# Shaping a nanobody against a DUF4258 domain-containing protein

The starting design is a nanobody that rests all three CDR loops, and a little of its framework, against the target, a DUF4258 domain-containing protein. Every structure described here, and every gain or loss, is a computational estimate rather than a measurement.

Target sequence: MAAAYARGRKGILYATTLAKVTFTRVEIRASARKHGISDEAMLHAYRNALRYVELEYNGEVQLLVIGTDQTGRLIELVIPADQPPRIIHADELRQKFYSYLR

Starting binder: QVQLQESGGGLVQPGGSLTLSCAASGYNNRILNMGWFRQAPGKENEGVAAIDIITGYTTYADSVKGRFTISRDNAKDTVYLRMNSLKPEDTAIYYCASESYNRRTEELQEYWGQGTQVTVSS

Predicted complex (target, then binder):
């Protein structure tokens, strides 16, 4: 916090206390934990994503996010489109999705 | 370090339109969110609109809903604020801001542009 704001605008702290609009944070839903991917690994993959792929499932658009955990393991995340960001699925990247990395 | 360059401000009559642009660049940073904030003379800084760069999810202040649209062009690392039906109370300096993940320090950091003036007056 202090280090980030030492270089930034003093208004950041001021705006975050008064603004009705703030940056959203991704939520991890219980369903995302079913395959044993830790919250930390999910967040690392989200923040260090290699690919974002829009997929349609049952008429709904979902975002497939492919990234890595801190050890370099490939992780898939599923985030529903057009909703507050929430991770509803996480697992090791399934082989059927490897072609998206080309 | 993220650098933000705003453009598109100016003088416009009430009911008019403007589009602001904010181009982002940075090394070792992943931009997660971008948004527009404004400060009118004698008023506090307020959030206007924000977009999650990864998912495209958008949020708006109640005072601008239906009139302003935030959008992104990820190929250009640029966000836009299309402002329609402008009112005198929209007069302010508009700042682009980002929330970015610094891969080196593993910290979330906020960066701000220098601002662009929008004046709505007869």
């Amino acid at each position: 916090m202090a280090a980030a704001y030492a270089r930034g605008r003093k208004g950041i702290l001021y705006a975050t206390t008064l603004a009705k609009v703030t940056f959203t944070r991704v939520e991890i839903r219980a369903s995302a934990r079913k395959h044993g991917i830790s919250d930390e690994a999910m967040l690392h993959a989200y923040r260090n994503a290699l690919r974002y792929v829009e997929l349609e499932y049952n008429g709904e658009v979902q975002l497939l996010v492919i990234g890595t955990d801190q050890t370099g393991r490939l992780i898939e995340l599923v985030i529903p489109a057009d909703q507050p960001p929430r991770i509803i699925h996480a697992d090791e990247l399934r082989q059927k999705f490897y072609s998206y990395l080309r | 370090q993220v650098q933000l360059q705003e453009s598109g401000g100016g003088l416009v009559q009430p009911g008019g339109s403007l589009t602001l642009s904010c181009a982002a660049s940075g090394y070792n940073n992943r931009i997660l969110n971008m948004g527009w904030f404004r400060q009118a003379p004698g008023k506090e800084n307020e959030g206007v609109a924000a977009i999650d760069i990864i998912t495209g999810y958008t949020t708006y202040a109640d005072s601008v809903k239906g009139r302003f649209t935030i959008s992104r062009d990820n190929a250009k690392d640029t966000v836009y604020l299309r402002m329609n039906s402008l009112k005198p109370e929209d007069t302010a300096i508009y700042y682009c801001a980002s929330e970015s993940y610094n891969r080196r320090t593993e910290e979330l950091q906020e960066y701000w542009g220098q601002g662009t003036q929008v004046t709505v007056s007869s």

Numbering runs sequentially along each chain, not by an antibody scheme. Binder residues N33, F37, A50 and E99 gather around target F23, and E99 also forms a salt bridge with target R25. CDR2 covers target Y46, Y52 and the loop at Q83 to P85, while binder L32, Y101 and L108 lean on the target's helical R47. Each mutant is built from the best design so far, the incumbent, and judged against it. All substitutions are in the binder.

## CDR2 and the target's proline loop

What does N33G+G35D+Y57H do? N33 lies against target F23 and hydrogen-bonds to the target's T24 backbone, G35 grazes target F23, and Y57 covers target T24 and Q83 to P85.

Result: The predicted effect is strongly negative, and the mutant cannot be placed reliably. Removing a side chain and adding a charge beside the target's phenyl ring could both be costly, but neither change is tested alone.

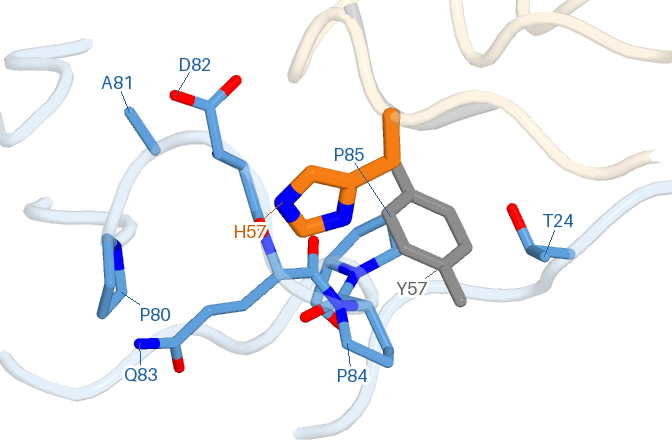
Y57H overlaid on the incumbent's pose near target T24 and P80 to P85, with the old side chain gray, the new one orange and target residues blue. In every panel, a dashed line is a polar contact in that particular model; a bond that most other predictions lack is treated as absent in the text.

What about Y57W alone, replacing that same tyrosine over target T24 and Q83 to P85?

Result: It is predicted to be helpful, and this mutant becomes the incumbent. W57 trades target T24 for D82 while keeping Q83 to P85, and binder Y101 gains target N48. The broader ring plausibly covers the proline loop better.

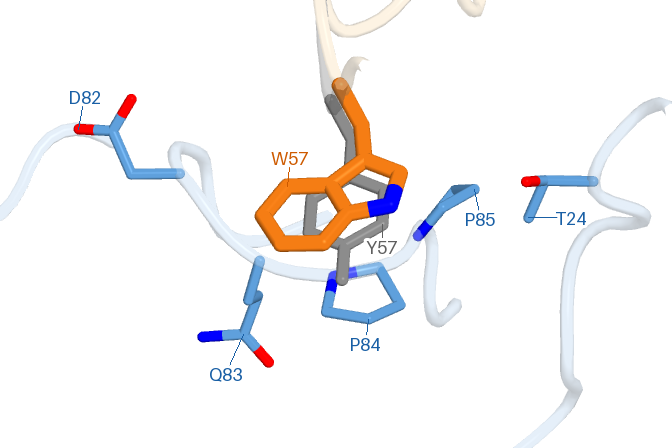
Y57W beside target T24 and D82 to P85.

How does D52F+W57Y+E99L fare? D52 hydrogen-bonds to target Y46, W57 covers the proline loop, and E99 touches target F23 while pairing with target R25.

Result: The combination is predicted to be very harmful, with no dependable binding pose. Giving up a hydrogen bond and a salt bridge together may be too much in this setting.

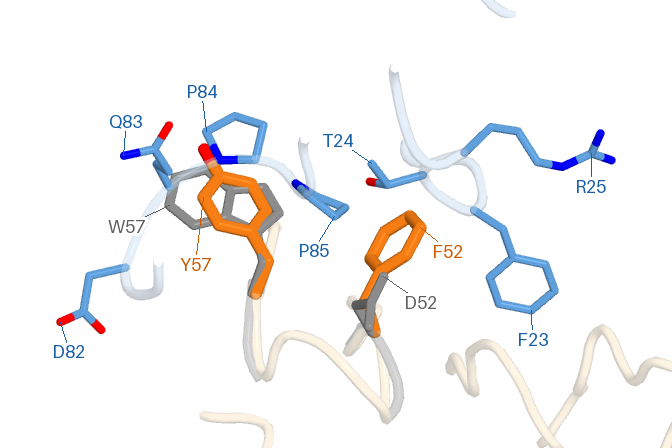
W57Y+D52F overlaid on the incumbent's pose, with target F23 to R25 and D82 to P85.

What follows from I54L+W57Y+L108P+E110I? I54 sits against target Y46 and Y52, W57 on the proline loop and L108 on target R47, while E110 hydrogen-bonds to the backbone of target I12.

Result: The predicted effect is negative. In an altered pose, L54 adds target V65, Y57 swaps target D82 for T24, P108 keeps target R47 and I110 meets target F23. Lost hydrogen bonds, from binder E110 to target I12 and binder R30 to target Y52, may outweigh the added packing.

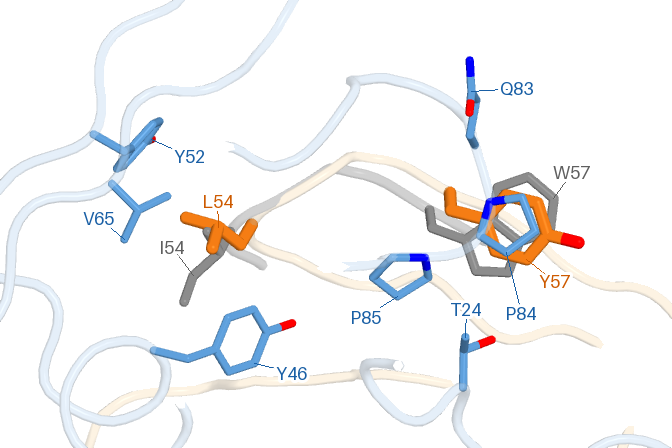
W57Y+I54L with target Y46, Y52, V65 and Q83 to P85.

## Around the target's Y46 and R47

Which way does A97V+Y101Q+L108I move the design? In CDR3, A97 brushes target F23, Y101 rests on target R47 and N48, and L108 shares that arginine.

Result: The predicted effect is large and negative. V97 reaches target F23, but Q101 and I108 hardly meet the helix, and the hydrogen bonds to target Y52 and T24 disappear. Thinner cover over target R47 is a likely contributor, despite a new bond from binder R30 to its backbone.

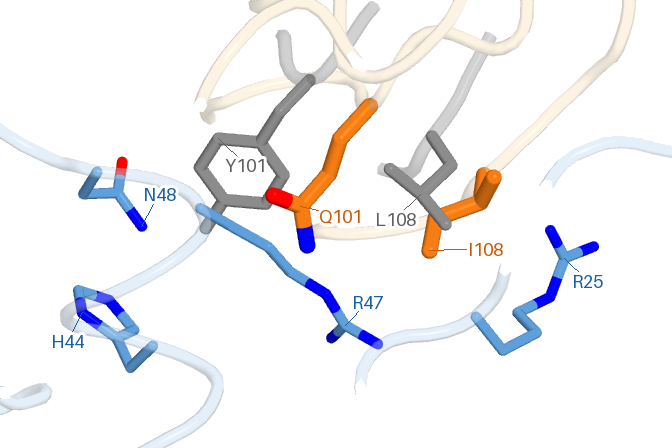
Y101Q+L108I near target R25, H44, R47 and N48.

What happens with L32I+I54Y+T59N? L32 contacts target R47, I54 lies against target Y46 and Y52, and T59 skims target V21, T22 and T24.

Result: This mutant is predicted to be very harmful and has no trustworthy placement. Tyrosine may be too bulky for the space I54 fills, though the other substitutions could share the blame.

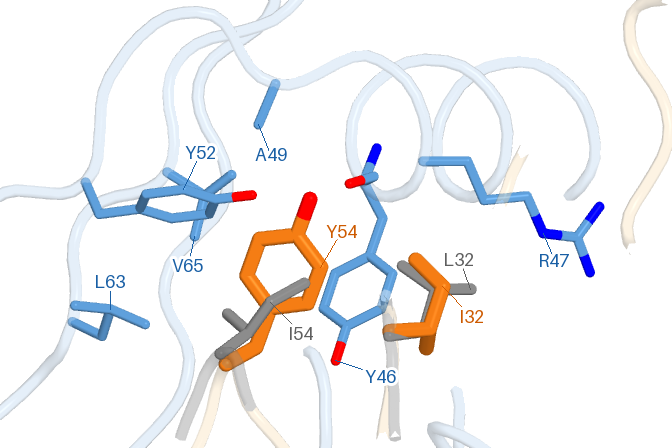
I54Y+L32I overlaid on the incumbent's pose, near target Y46, R47, Y52 and L63.

And N33V+T55W+S98R? N33 holds target F23 and the T24 backbone. T55 only brushes target Y46, L63, I79 and P85, and S98 is at the edge of target F23.

Result: The predicted effect is strongly negative, and no pose is convincing. Valine cannot make a side-chain hydrogen bond, and the two large newcomers may not fit.

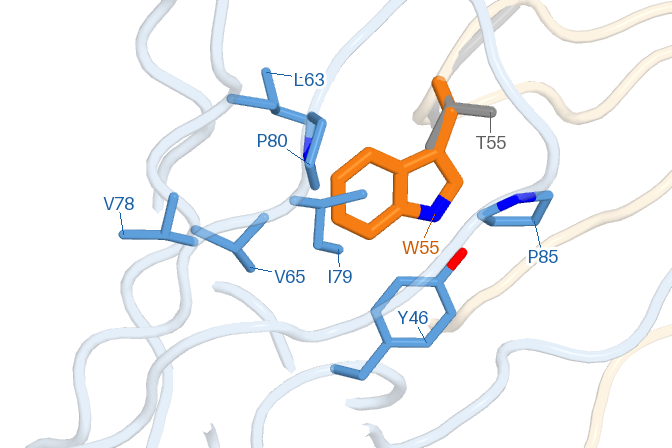
T55W overlaid on the incumbent's pose among target Y46, L63, I79 and P85.

What does D52F do by itself, replacing the aspartate that hydrogen-bonds to target Y46?

Result: It is predicted to be very harmful, leaving the binder's position uncertain. This incumbent apparently needs the hydrogen bond, or lacks room for a ring there.

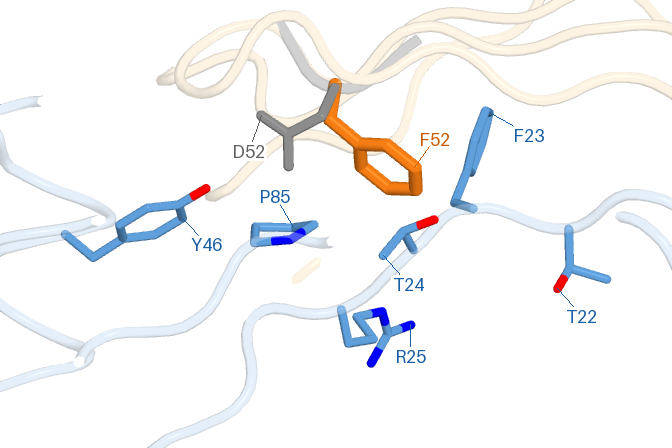
D52F overlaid on the incumbent's pose near target T22 to R25, Y46 and P85.

How about R30M+L32D+W57T? R30 hydrogen-bonds to target Y52 and the A49 backbone, L32 leans on target R47, and W57 covers the proline loop.

Result: A strongly negative effect is predicted, without a reliable pose. Methionine cannot reproduce arginine's hydrogen bonds, and the other substitutions remove nonpolar surface, so several supports may fail together.

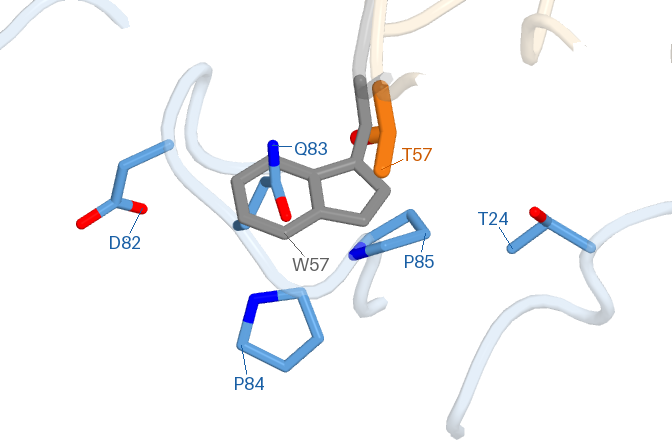
W57T beside target T24 and D82 to P85.

## The target's arginine pair and nearby loops

What if L108E puts an acid where leucine rests on target R47?

Result: The predicted effect is negative, even though E108 forms salt bridges with target R25 and R47. Binder E99 loses its packing against target R25, which suggests that the two glutamates compete for one arginine.

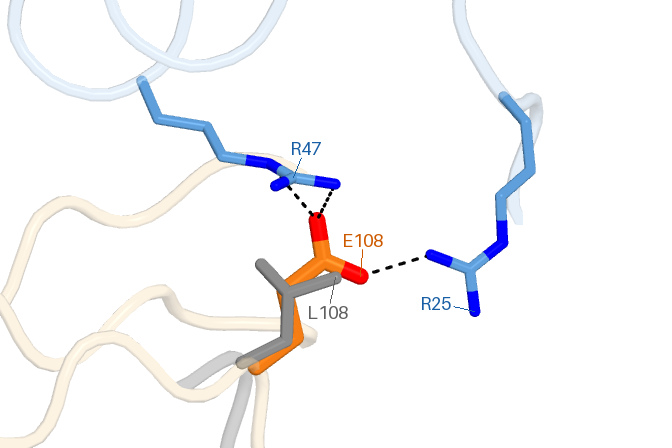
L108E with target R25 and R47.

What comes of G35N+W57F+S98T+Y101F? G35 and S98 graze target F23, W57 lies on the proline loop, and Y101 contacts target R47 and N48.

Result: The set is predicted to be very harmful, and the complex cannot be modelled with confidence. Both aromatic positions keep a ring, so crowding at binder positions 35 and 98 is one possible cause.

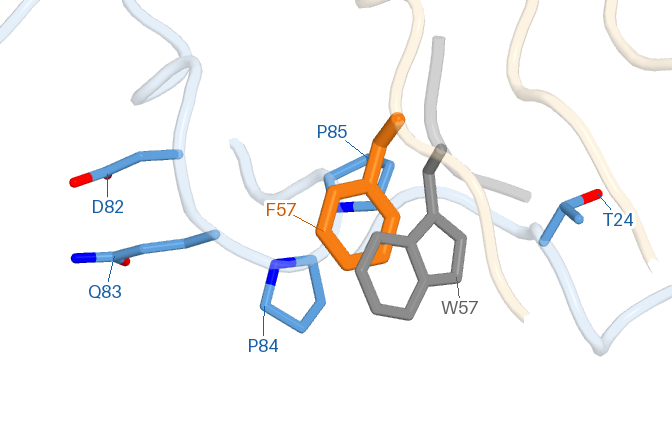
W57F beside target T24 and D82 to P85.

How does N33Q+E99L+L108E compare? N33 holds target F23 and the T24 backbone, E99 touches target F23 and pairs with target R25, and L108 rests on target R47.

Result: The predicted effect is strongly positive, making this the incumbent. Q33 keeps its predecessor's contacts and adds packing on target T24, L99 lies against target F23 and R25, and E108 bridges both target arginines. Elsewhere, binder L32 moves from target R47 to Y46, and binder D52 loses its hydrogen bond to that tyrosine.

Since L108E loses alone, its companions matter. Removing E99 plausibly leaves the arginines to a single acid while giving target F23 a more hydrophobic neighbour, although N33Q may contribute too.

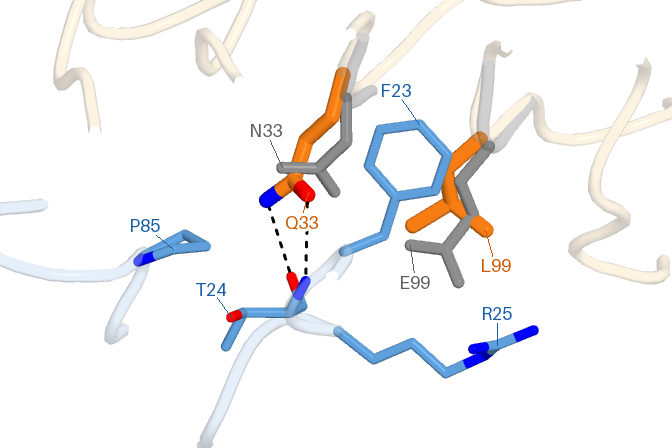
E99L+N33Q with target F23, T24, R25 and P85.

## The aromatic patches at target Y46 and F23

What does D52F+W57Y+N102D+Q109T bring? D52 now only brushes target Y46 and P85, W57 covers target D82 to P84, and neither N102 nor Q109 has a lasting target contact.

Result: The combination is predicted to be helpful and becomes the incumbent. F52 nestles against target Y46, I79 and P85, Y57 keeps the tryptophan's contacts, and binder I54 lets go of target Y46. D52F may fit now because the aspartate's hydrogen bond is already gone, but the gain cannot be assigned to one substitution.

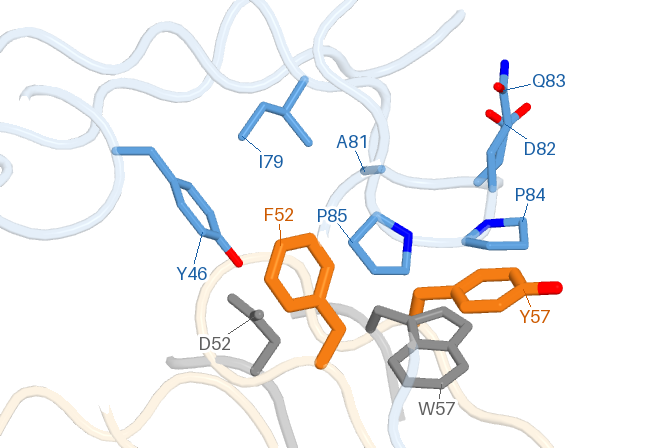
W57Y+D52F with target Y46, I79 and A81 to P85.

Where does A50G+Y57L+S98T+R103L lead? Y57 covers target D82 to P84. The others make only glancing contact: A50 with target V21 and F23, S98 with target F23, and R103 with target N48.

Result: The predicted effect is strongly negative. L57 reaches the same loop residues, but the binder repositions and its F52 leaves target Y46 while gaining P84. Disturbed aromatic packing may be part of the cost.

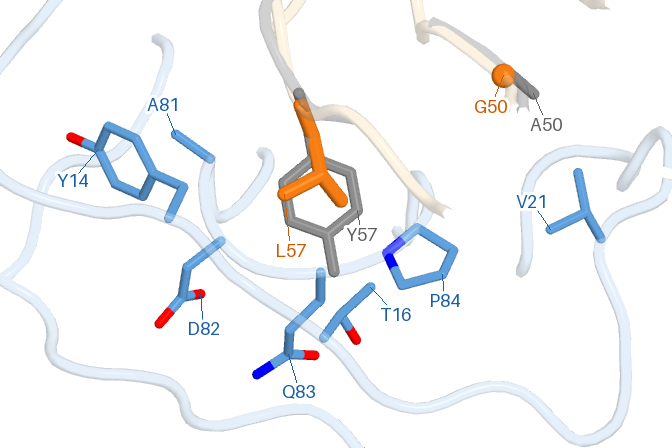
Y57L+A50G near target V21 and A81 to P84, with the incumbent overlaid on the mutant's pose.

What does S98I do alone, at a serine that just grazes target F23?

Result: It is predicted to be very harmful. I98 still hardly meets target F23, while the pose changes and binder I54 regains target Y46. These contacts do not explain the loss; perhaps CDR3 needs a small residue here to hold its shape.

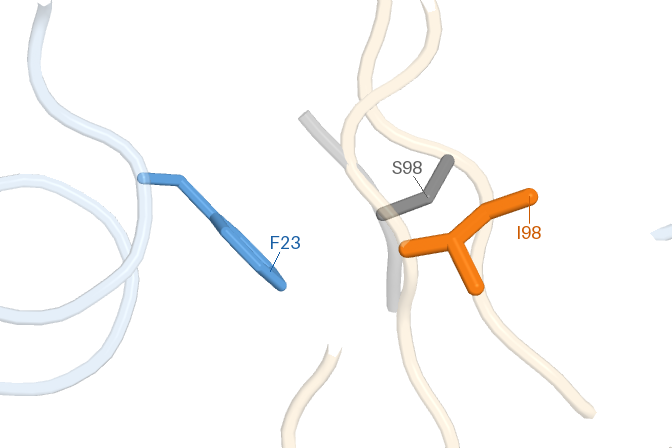
S98I beside target F23.

What is the effect of R30G+A50V+S98N? R30 hydrogen-bonds to target Y52 and the A49 backbone, A50 skims target V21 and F23, and S98 borders target F23.

Result: The mutant is predicted to be harmful. V50 gains firmer contact with target V21 and F23, N98 stays peripheral, and G30 merely brushes target R47. The binder shifts, parting its F52 from target Y46 and its I54 from target L63. Losing the R30 hydrogen bonds or enlarging position 98 could be responsible.

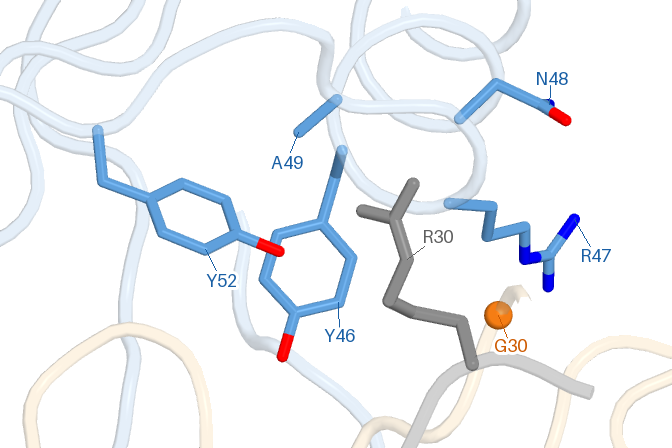
R30G near target Y46 to A49 and Y52.

## The whole interface

The best design carries N33Q+D52F+E99L+N102D+L108E+Q109T, with position 57 back at tyrosine. Its predicted improvement over the start is large, and its interface is modelled with confidence.

Best binder: QVQLQESGGGLVQPGGSLTLSCAASGYNNRILQMGWFRQAPGKENEGVAAIFIITGYTTYADSVKGRFTISRDNAKDTVYLRMNSLKPEDTAIYYCASLSYDRRTEEETEYWGQGTQVTVSS

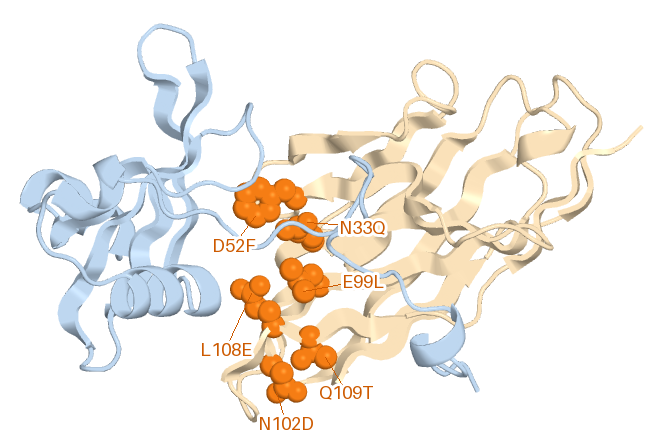
The final complex, with the target pale blue, the binder pale orange and side chains that differ from the start as orange spheres.

The predictions favor a largely nonpolar cradle for target F23, including binder F37, A97 and L99, with Q33 hydrogen-bonding to the target's T24 backbone. For target R25 and R47, they favor a glutamate at binder position 108 in the company of L99 and Q33, with Y101 covering the helical arginine.

In CDR2, they favor an aromatic ring at 57 on the proline loop and isoleucine at 54 against target Y52 and L63. Phenylalanine at binder position 52 suits target Y46, I79 and P85, but succeeds only in a combination made after N33Q+E99L+L108E. Binder R30 is worth keeping for its hydrogen bonds to target A49 and Y52.

The predictions disfavor acids at both 99 and 108, and every mutant that enlarges binder S98 loses ground. Enlarging binder G35 or stripping the ring from 57 or 101 also looks unpromising, though that evidence comes only from combined substitutions.